# A nanobody against a Bacteroidota peptidyl-prolyl isomerase

How does a binder grip a surface with few large hydrophobic side chains? This site on a Bacteroidota peptidyl-prolyl cis-trans isomerase poses that problem, with short stretches of strand bordered by loops and a mixture of glycines, prolines and polar residues.

Target: MKNITLIFLTLFIFGCSESTVKDSKEQETKKVEKPQATNDNKDHMYAIINTNKGEIKIELAYEVTPLTVANFVALAEGDMPNPYAESGVPYYDGLTFHRVMANFMIQGGDPLATGSGNPGYSFKDEFTYLKHDRPGTLSMANSGPGTNGSQFFITHKDTPWLDGKHTVFGYVVKGQDVVNLIEKGDIIGHIEIVRAGQSAEDFNAIAVFEELK

Starting nanobody: QVQLQESGGGLVQAGGSLRLSCAASERLDSILYVGWFRQGPGKEREFAAAIMWFFGFTYYADSVKGRFTISRDNDKNTVYLQMNSLKPDDTAVYYCAAESGFLLRLVLRREGMDYWGQGTQVTVSS

In silico complex, binder last:
């Protein structure tokens, strides 16, 4: 929000911003704060989960696990038809972390808050070289092979016994302290998807999901 | 038990503006969404606008986006709907509604609302 002006004149106009919540975008040119700001010209995709306890910023592995990331992004942006939210309303908005297990993980993304809810479909696992090898691993909850829906979890620690059983599709890059503070019933207000670079901008979640499901 | 009371309806010429208010009888801390539905003549009640109370995120039906603005005053437990550039098709009874989001979430759908106001008439004349 800024700028300037030159109209003239002499004046310092401080239009203080009217911030508008509905169009928050992070600008990559403003500052790349992450370790991956290696300036290697790689593109990145992030999810910023806004919770009542703060924000959790996650780098999404959209090139390694494109099917799983496509599902998550389409749900987060309200692009996936489902029986719960009005058309165009983001699926995860207002859902809770319905299952939190101390020293293990936080789990959310169930519109029924019971562990049994799904977006009206399921899809196959997408196992890659990504592992549950650190705190802040983002992975899909499931009820067995090929039962991915909308539920996800974020780990408090490494959980290597889950490798090969749950699809890892991202890692927390900021806000692990928020993850560690989340309690059962805490709320996801919104999940903002930030696309840094052209390949991330070109990632069409619905088309990718339909192609790869 | 939350009670919702709307005010601010009335008759206005096309192109004009009105501001609706919805005051809650008690704190809205346990309410996930507060917003407005409207029912035009011969039509079903439809979503118009809502605000997620704690976070402040706002949501609009396509038919009102850019013309209506929802806002809140936390201290007064009140939600406002500023309606600009009104058209005859905006003629409706406007209902304030609130969704706790407890358990079965039908997000911003009529069937998901737990509390309803009595409605206020807005009439936009040509």
């Amino acid at each position: 929000m800024k700028n300037i002006t030159l109209i003239f004149l002499t004046l310092f106009i401080f239009g203080c911003s009217e911030s508008t919540v509905k169009d928050s975008k992070e600008q990559e040119t403003k500052k790349v704060e992450k370790p991956q700001a290696t300036n290697d010209n790689k593109d990145h995709m992030y999810a910023i989960i806004n919770t009542n306890k703060g924000e959790i910023k996650i780098e999404l592995a959209y090139e390694v696990t494109p099917l799983t990331v496509a599902n998550f992004v389409a749900l987060a942006e309200g692009d996936m038809p489902n029986p719960y939210a009005e058309s165009g309303v983001p699926y995860y908005d207002g859902l809770t972390f319905h299952r939190v297990m101390a020293n293990f993980m936080i789990q959310g993304g169930d519109p029924l808050a019971t562990g049994s809810g799904n977006p009206g479909y399921s899809f196959k696992d997408e196992f890659t070289y990504l592992k549950h090898d650190r705190p802040g691993t983002l992975s899909m909850a499931n009820s067995g092979p090929g039962t991915n829906g909308s539920q996800f979890f974020i780990t408090h620690k490494d959980t290597p016994w889950l490798d090969g059983k749950h699809t890892v599709f991202g890692y927390v890059v900021k806000g692990q302290d928020v993850v560690n503070l989340i309690e059962k019933g805490d709320i996801i207000g919104h999940i903002e998807i930030v696309r840094a670079g052209q390949s991330a901008e070109d990632f069409n979640a619905i088309a990718v999901f339909e192609e790869l499901k | 038990q939350v009670q919702l009371q709307e005010s601010g309806g009335g008759l206005v010429q096309a192109g004009g503006s009105l501001r609706l208010s919805c005051a809650a009888s008690e704190r809205l801390d346990s309410i996930l969404y507060v917003g407005w539905f409207r029912q035009g003549p011969g039509k079903e009640r439809e979503f118009a606008a809502a605000i997620m109370w704690f976070f402040g995120f706002t949501y609009y039906a396509d038919s009102v986006k850019g013309r209506f603005t929802i806002s809140r005053d936390n201290d007064k437990n009140t939600v406002y709907l500023q309606m600009n550039s009104l058209k005859p098709d905006d003629t409706a009874v406007y209902y304030c509604a609130a969704e706790s989001g407890f358990l079965l979430r039908l997000v911003l759908r009529r069937e998901g609302m737990d509390y309803w106001g009595q409605g206020t008439q807005v009439t936009v004349s040509s």

Residues are numbered sequentially along each chain, without an antibody numbering scheme. All structures and outcomes here come from computed predictions of the interface, and none is measured.

At the start, the nanobody's CDR2 lies against target N50–N52, G189 and H190, CDR1 meets D93 and G94, and CDR3 follows the loop from N82 to V89. Each trial makes swaps in the template, the best design so far, and is compared with it.

## Trial 1: F55→I/V107→W

F55→I/V107→W is a large predicted loss. Binder F55 rests on target T51, N52 and G189, while binder V107 hydrogen-bonds, backbone to backbone, with target Y84 and E86. The variant has no reliable pose. Either losing the flat ring or crowding the loop with tryptophan could be responsible.

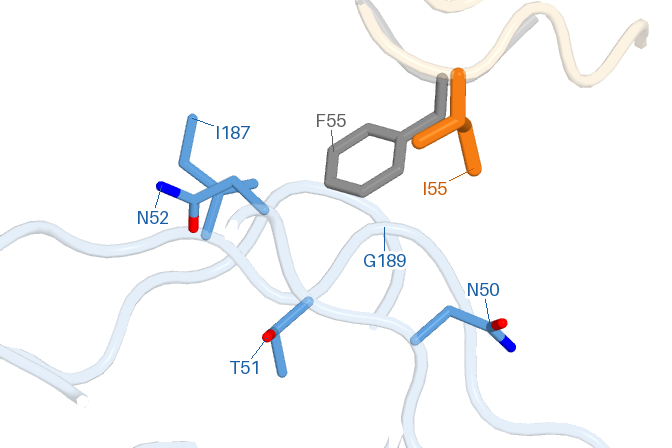
F55→I, overlaid on the earlier pose near target T51, N52 and G189, with the old side chain gray, the new one orange and target residues blue. Only one of the repeated predictions is pictured each time, with dashes for its possible hydrogen bonds; only those that persist from model to model count as bonds in the text.

## Trial 2: F55→Y/Y59→R

F55→Y/Y59→R scores far below the template. Binder Y59 lies against target V89 and P90 and hydrogen-bonds to D93. Arginine could in principle pair with that aspartate, but it gives up the ring, while binder Y55 brings a hydroxyl that may be hard to accommodate. No dependable pose emerges.

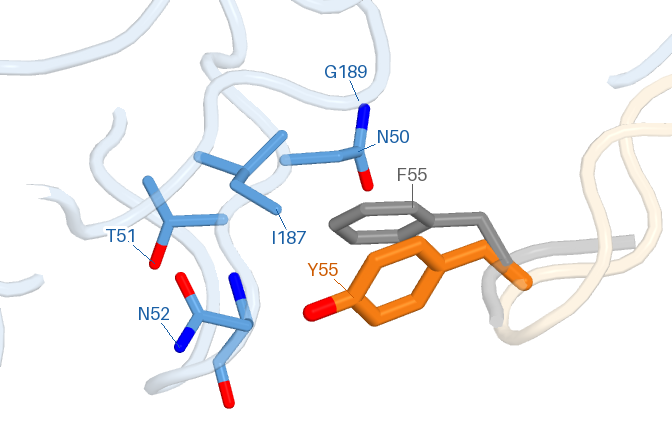
F55→Y, overlaid on the earlier pose near target T51, N52 and G189.

## Trial 3: F57→V/L104→V

F57→V/L104→V ranks worse. Binder F57 packs against target V21, N50, G189 and H190, whereas valine only grazes D93, G189 and H190. The pose shifts, and binder F55 picks up target N50. Binder position 104 has no lasting contact before or after, so the missing ring is the likelier cause, though it is not isolated.

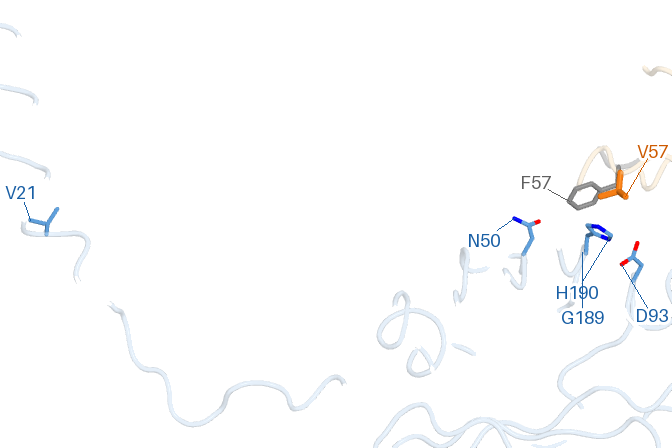
F57→V with target V21, N50, D93, G189 and H190.

## Trial 4: Y59→W/R109→K

Y59→W/R109→K is expected to hurt badly, and its pose is uncertain. Binder R109 hydrogen-bonds to the backbone of target N82, Y84 and A85 and lies against E86. Lysine keeps the charge without the guanidinium's spread of donors, and binder W59 lacks the hydroxyl suited to target D93. Either change could matter.

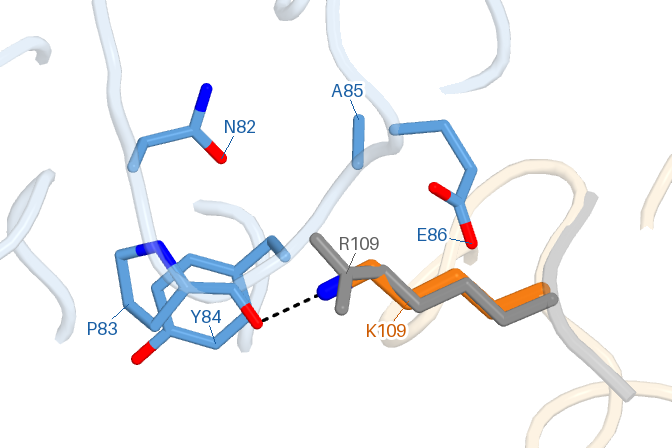
R109→K beside target N82–E86.

## Trial 5: M52→T/F57→Y

M52→T/F57→Y is computed to be strongly unfavorable. Binder M52 spans target D93 and G189, a reach that threonine may lack, and binder Y57 adds a polar tip to the ring that sits by target N50 and H190. Without a trustworthy pose, the effects cannot be separated.

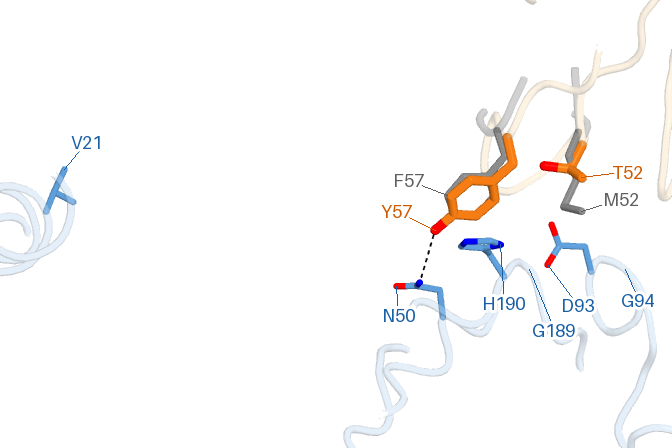
M52→T/F57→Y with target N50, D93, G189 and H190.

## Trial 6: F55→M/R105→Y

F55→M/R105→Y ranks far worse and yields no convincing pose. Methionine replaces the binder's rigid ring over target T51, N52 and G189 with a flexible chain. Binder R105 only brushes target Y84 and P111, which points suspicion toward position 55 without clearing the other swap.

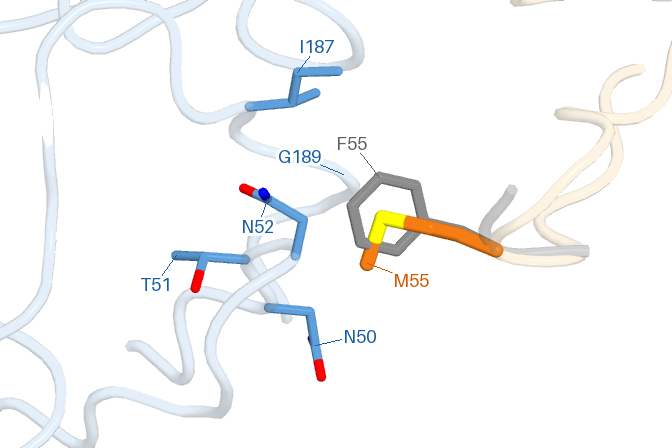
F55→M near target T51, N52 and G189.

## Trial 7: L32→F/R109→S

A large predicted loss follows L32→F/R109→S. Binder L32 sits against target G94, where phenylalanine may be too bulky, and serine is probably too short to reach the target backbone as binder R109 does. The model cannot place the variant reliably.

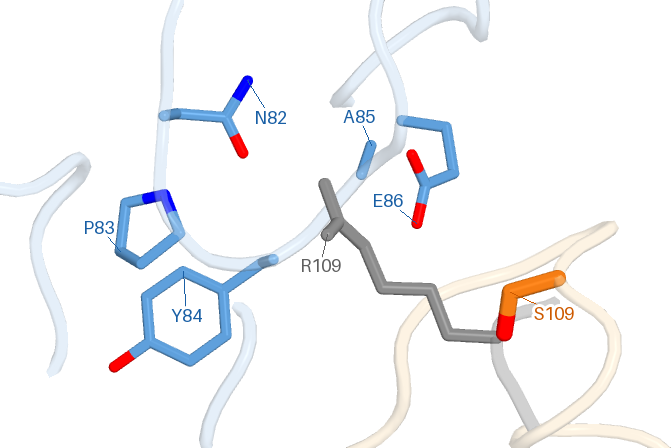
R109→S beside target N82–E86.

## Trial 8: R105→V/R109→P

R105→V/R109→P scores far below the template, with no credible pose. Both swaps remove positive charge from the binder's CDR3. Proline also restricts the backbone and has no donor to replace R109's hydrogen bonds to the target loop.

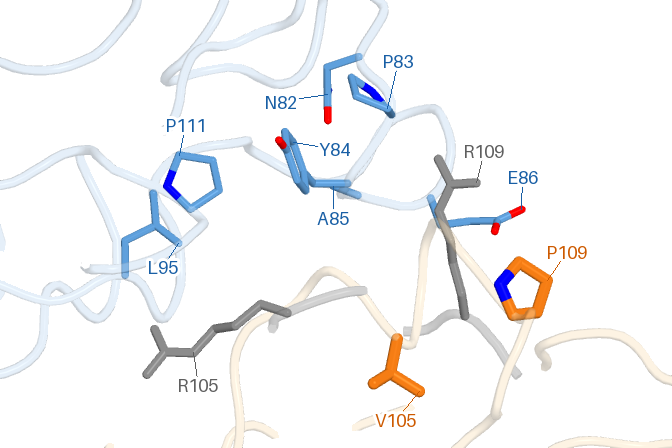
R105→V/R109→P, overlaid on the earlier pose near target N82–E86, L95 and P111.

## Trial 9: M52→R/L108→N

M52→R/L108→N is expected to hurt severely. Binder M52 covers target D93 and G189, and binder L108 meets target V89. Making both polar plausibly raises the cost of shedding water, even with an aspartate near the new arginine. The pose is unresolved, and the starting design remains the template.

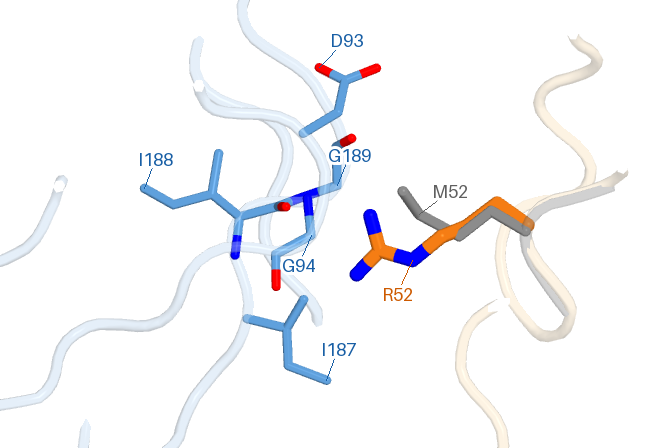
M52→R, overlaid on the earlier pose near target D93, G94 and G189.

## Trial 10: Y33→F/L104→N

Y33→F/L104→N ranks better, and both swaps enter the template. Binder Y33 hydrogen-bonds to the backbone of target D93, while phenylalanine only skims D93 and G94. Binder N104 lightly touches target L112, where leucine had no stable contact. The pose shifts, perhaps to a better overall fit, but these contacts do not explain the gain or assign it to either swap.

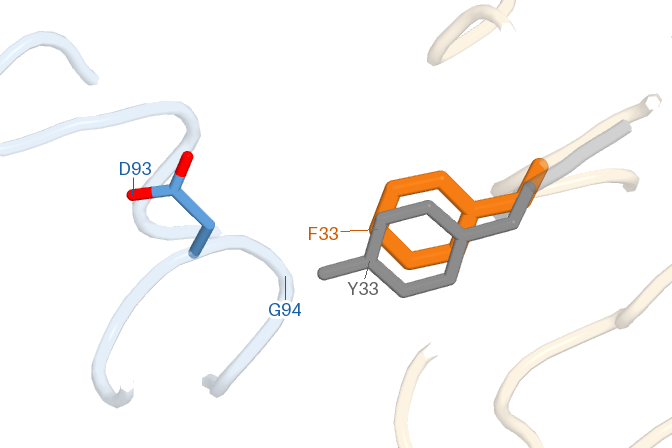
Y33→F with target D93 and G94.

## Trial 11: V107→T

V107→T is a predicted gain and is carried forward. Binder T107 keeps valine's backbone hydrogen bonds with target Y84 and E86 and its packing on A85. With these contacts unchanged, one possible explanation is that threonine preserves the small, branched shape while better suiting polar surroundings.

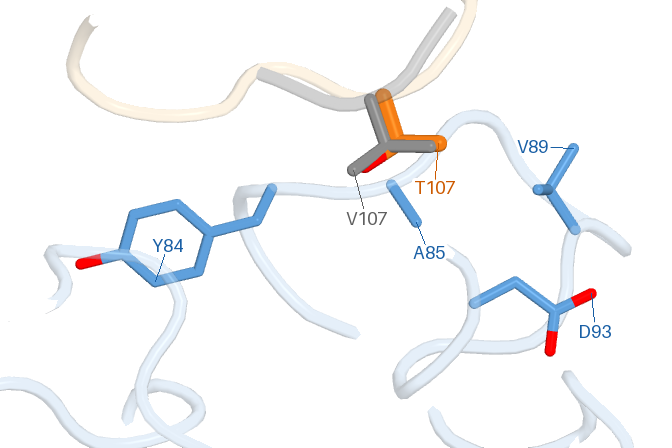
V107→T with target Y84, A85, V89 and D93.

## Trial 12: F54→N

F54→N scores about level with the template, which stays as it is. Binder F54 leans on target N52, whereas asparagine makes no persistent contact. Binder R105 also loses its backbone hydrogen bond with target P111. The ring at 54 appears dispensable.

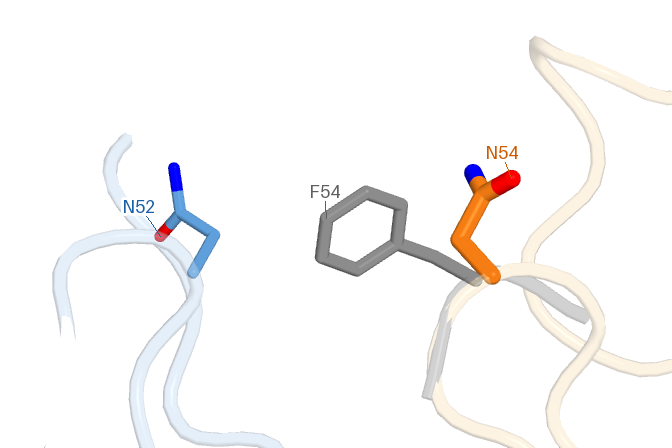
F54→N beside target N52.

## Trial 13: R109→Y

R109→Y is computed to be highly unfavorable. In this template, binder R109 packs against target A85 and E86, while tyrosine just grazes P83 and E86. The pose moves, and binder R105 loses its hydrogen bonds to target G94 and P111 and its packing on L95. This single swap suggests that arginine at 109 helps seat the wider CDR3 loop.

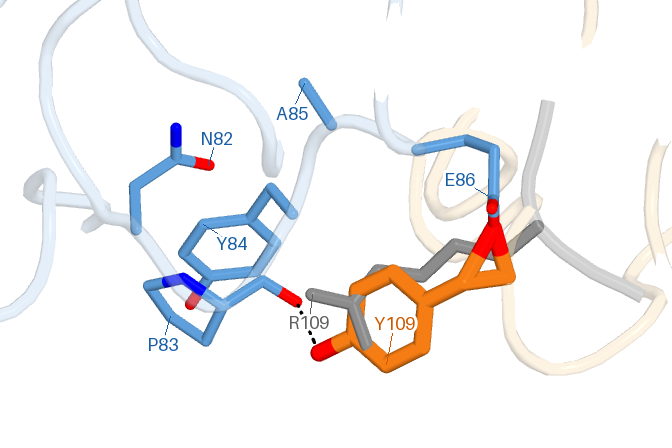
R109→Y beside target N82–E86.

## Trial 14: F33→W

F33→W ranks far worse. Either ring makes only slight contact with target D93, and the losses appear elsewhere. Binder R105 gives up target L95 and P111, and binder T107 loses its backbone hydrogen bond with target E86. The larger indole may be displacing CDR3.

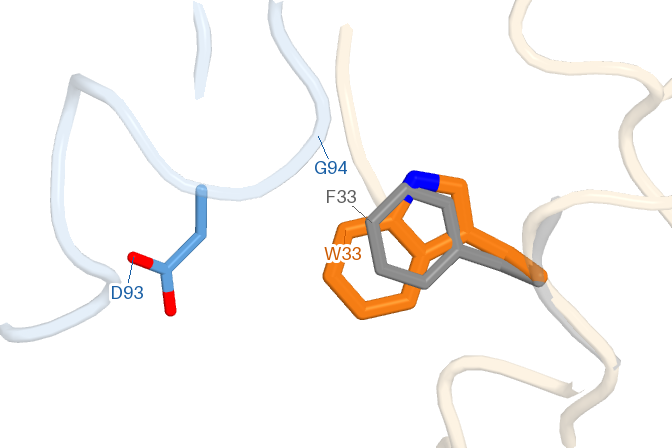
F33→W near target D93 and G94, with the old binder overlaid on the new pose.

## Trial 15: F54→I/F55→L

F54→I/F55→L brings a large predicted loss. Binder I54 loses target N52, and binder L55 keeps target T51 and N52 but lets go of I187 and G189. In the shifted pose, CDR3 gains packing on target Y84, V89 and T96, but binder F47 leaves target E86 and binder R105 loses its hydrogen bonds to target G94 and P111. Since position 54 tolerates asparagine, F55→L is the stronger suspect.

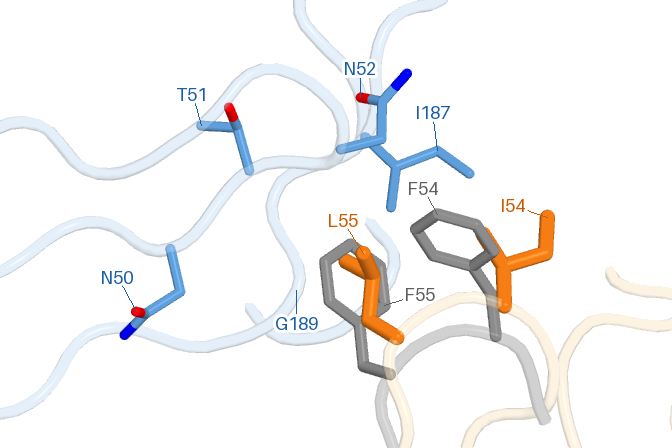
F54→I/F55→L with target T51, N52, I187 and G189.

## Trial 16: F54→N/F102→G

F54→N/F102→G is expected to help, and both swaps are kept. Binder N54 again gives up target N52, and binder position 102 has no lasting contact as either residue. Its neighbor L103, however, now packs against target A113. Because F54→N alone is neutral on the same template, the gain probably comes from glycine, which may let CDR3 bend toward the target.

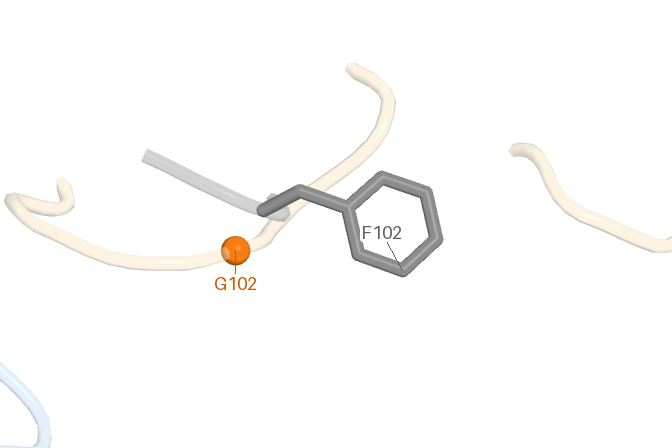
F102→G, with no target residue close enough to be drawn.

## What this target wants from a binder

The best design carries Y33→F/F54→N/F102→G/L104→N/V107→T. It ranks far better than the start, and its interface is predicted with confidence.

Final nanobody: QVQLQESGGGLVQAGGSLRLSCAASERLDSILFVGWFRQGPGKEREFAAAIMWNFGFTYYADSVKGRFTISRDNDKNTVYLQMNSLKPDDTAVYYCAAESGGLNRLTLRREGMDYWGQGTQVTVSS

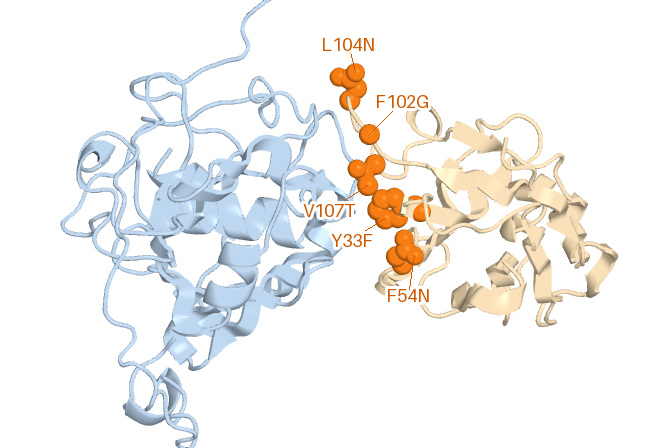
The final complex, with the target pale blue, the binder pale orange and the side chains that differ from the start as orange spheres.

In CDR2, the predictions favor phenylalanine at 55 and 57, covering the target around N50–N52 and G189, where the absence of a glycine side chain probably lets flat rings approach closely. Binder M52 and Y59 flank target D93, with Y59 hydrogen-bonding to it. All four are tested only in paired swaps, so their individual importance is inferred. Binder position 54 can do without a ring.

In CDR3, the predictions favor a loop that pairs with the target's backbone: N104 and R105 with target P111, and a small, branched T107 with target Y84 and E86. Binder R109 has direct support from a single swap, and in the final model it packs on target A85 and E86 and hydrogen-bonds to the backbone of P83. Binder L103, L106 and L108 add nonpolar contact with target A113, Y84 and V89, respectively, while glycine at 102 appears to help indirectly.

The predictions argue against tryptophan at binder position 33, replacing R109, and trading the rings at 55 and 57 for aliphatic side chains. Even conservative changes such as phenylalanine to tyrosine or arginine to lysine appear in poorly ranked pairs, so chemical similarity alone is a weak guide at this site.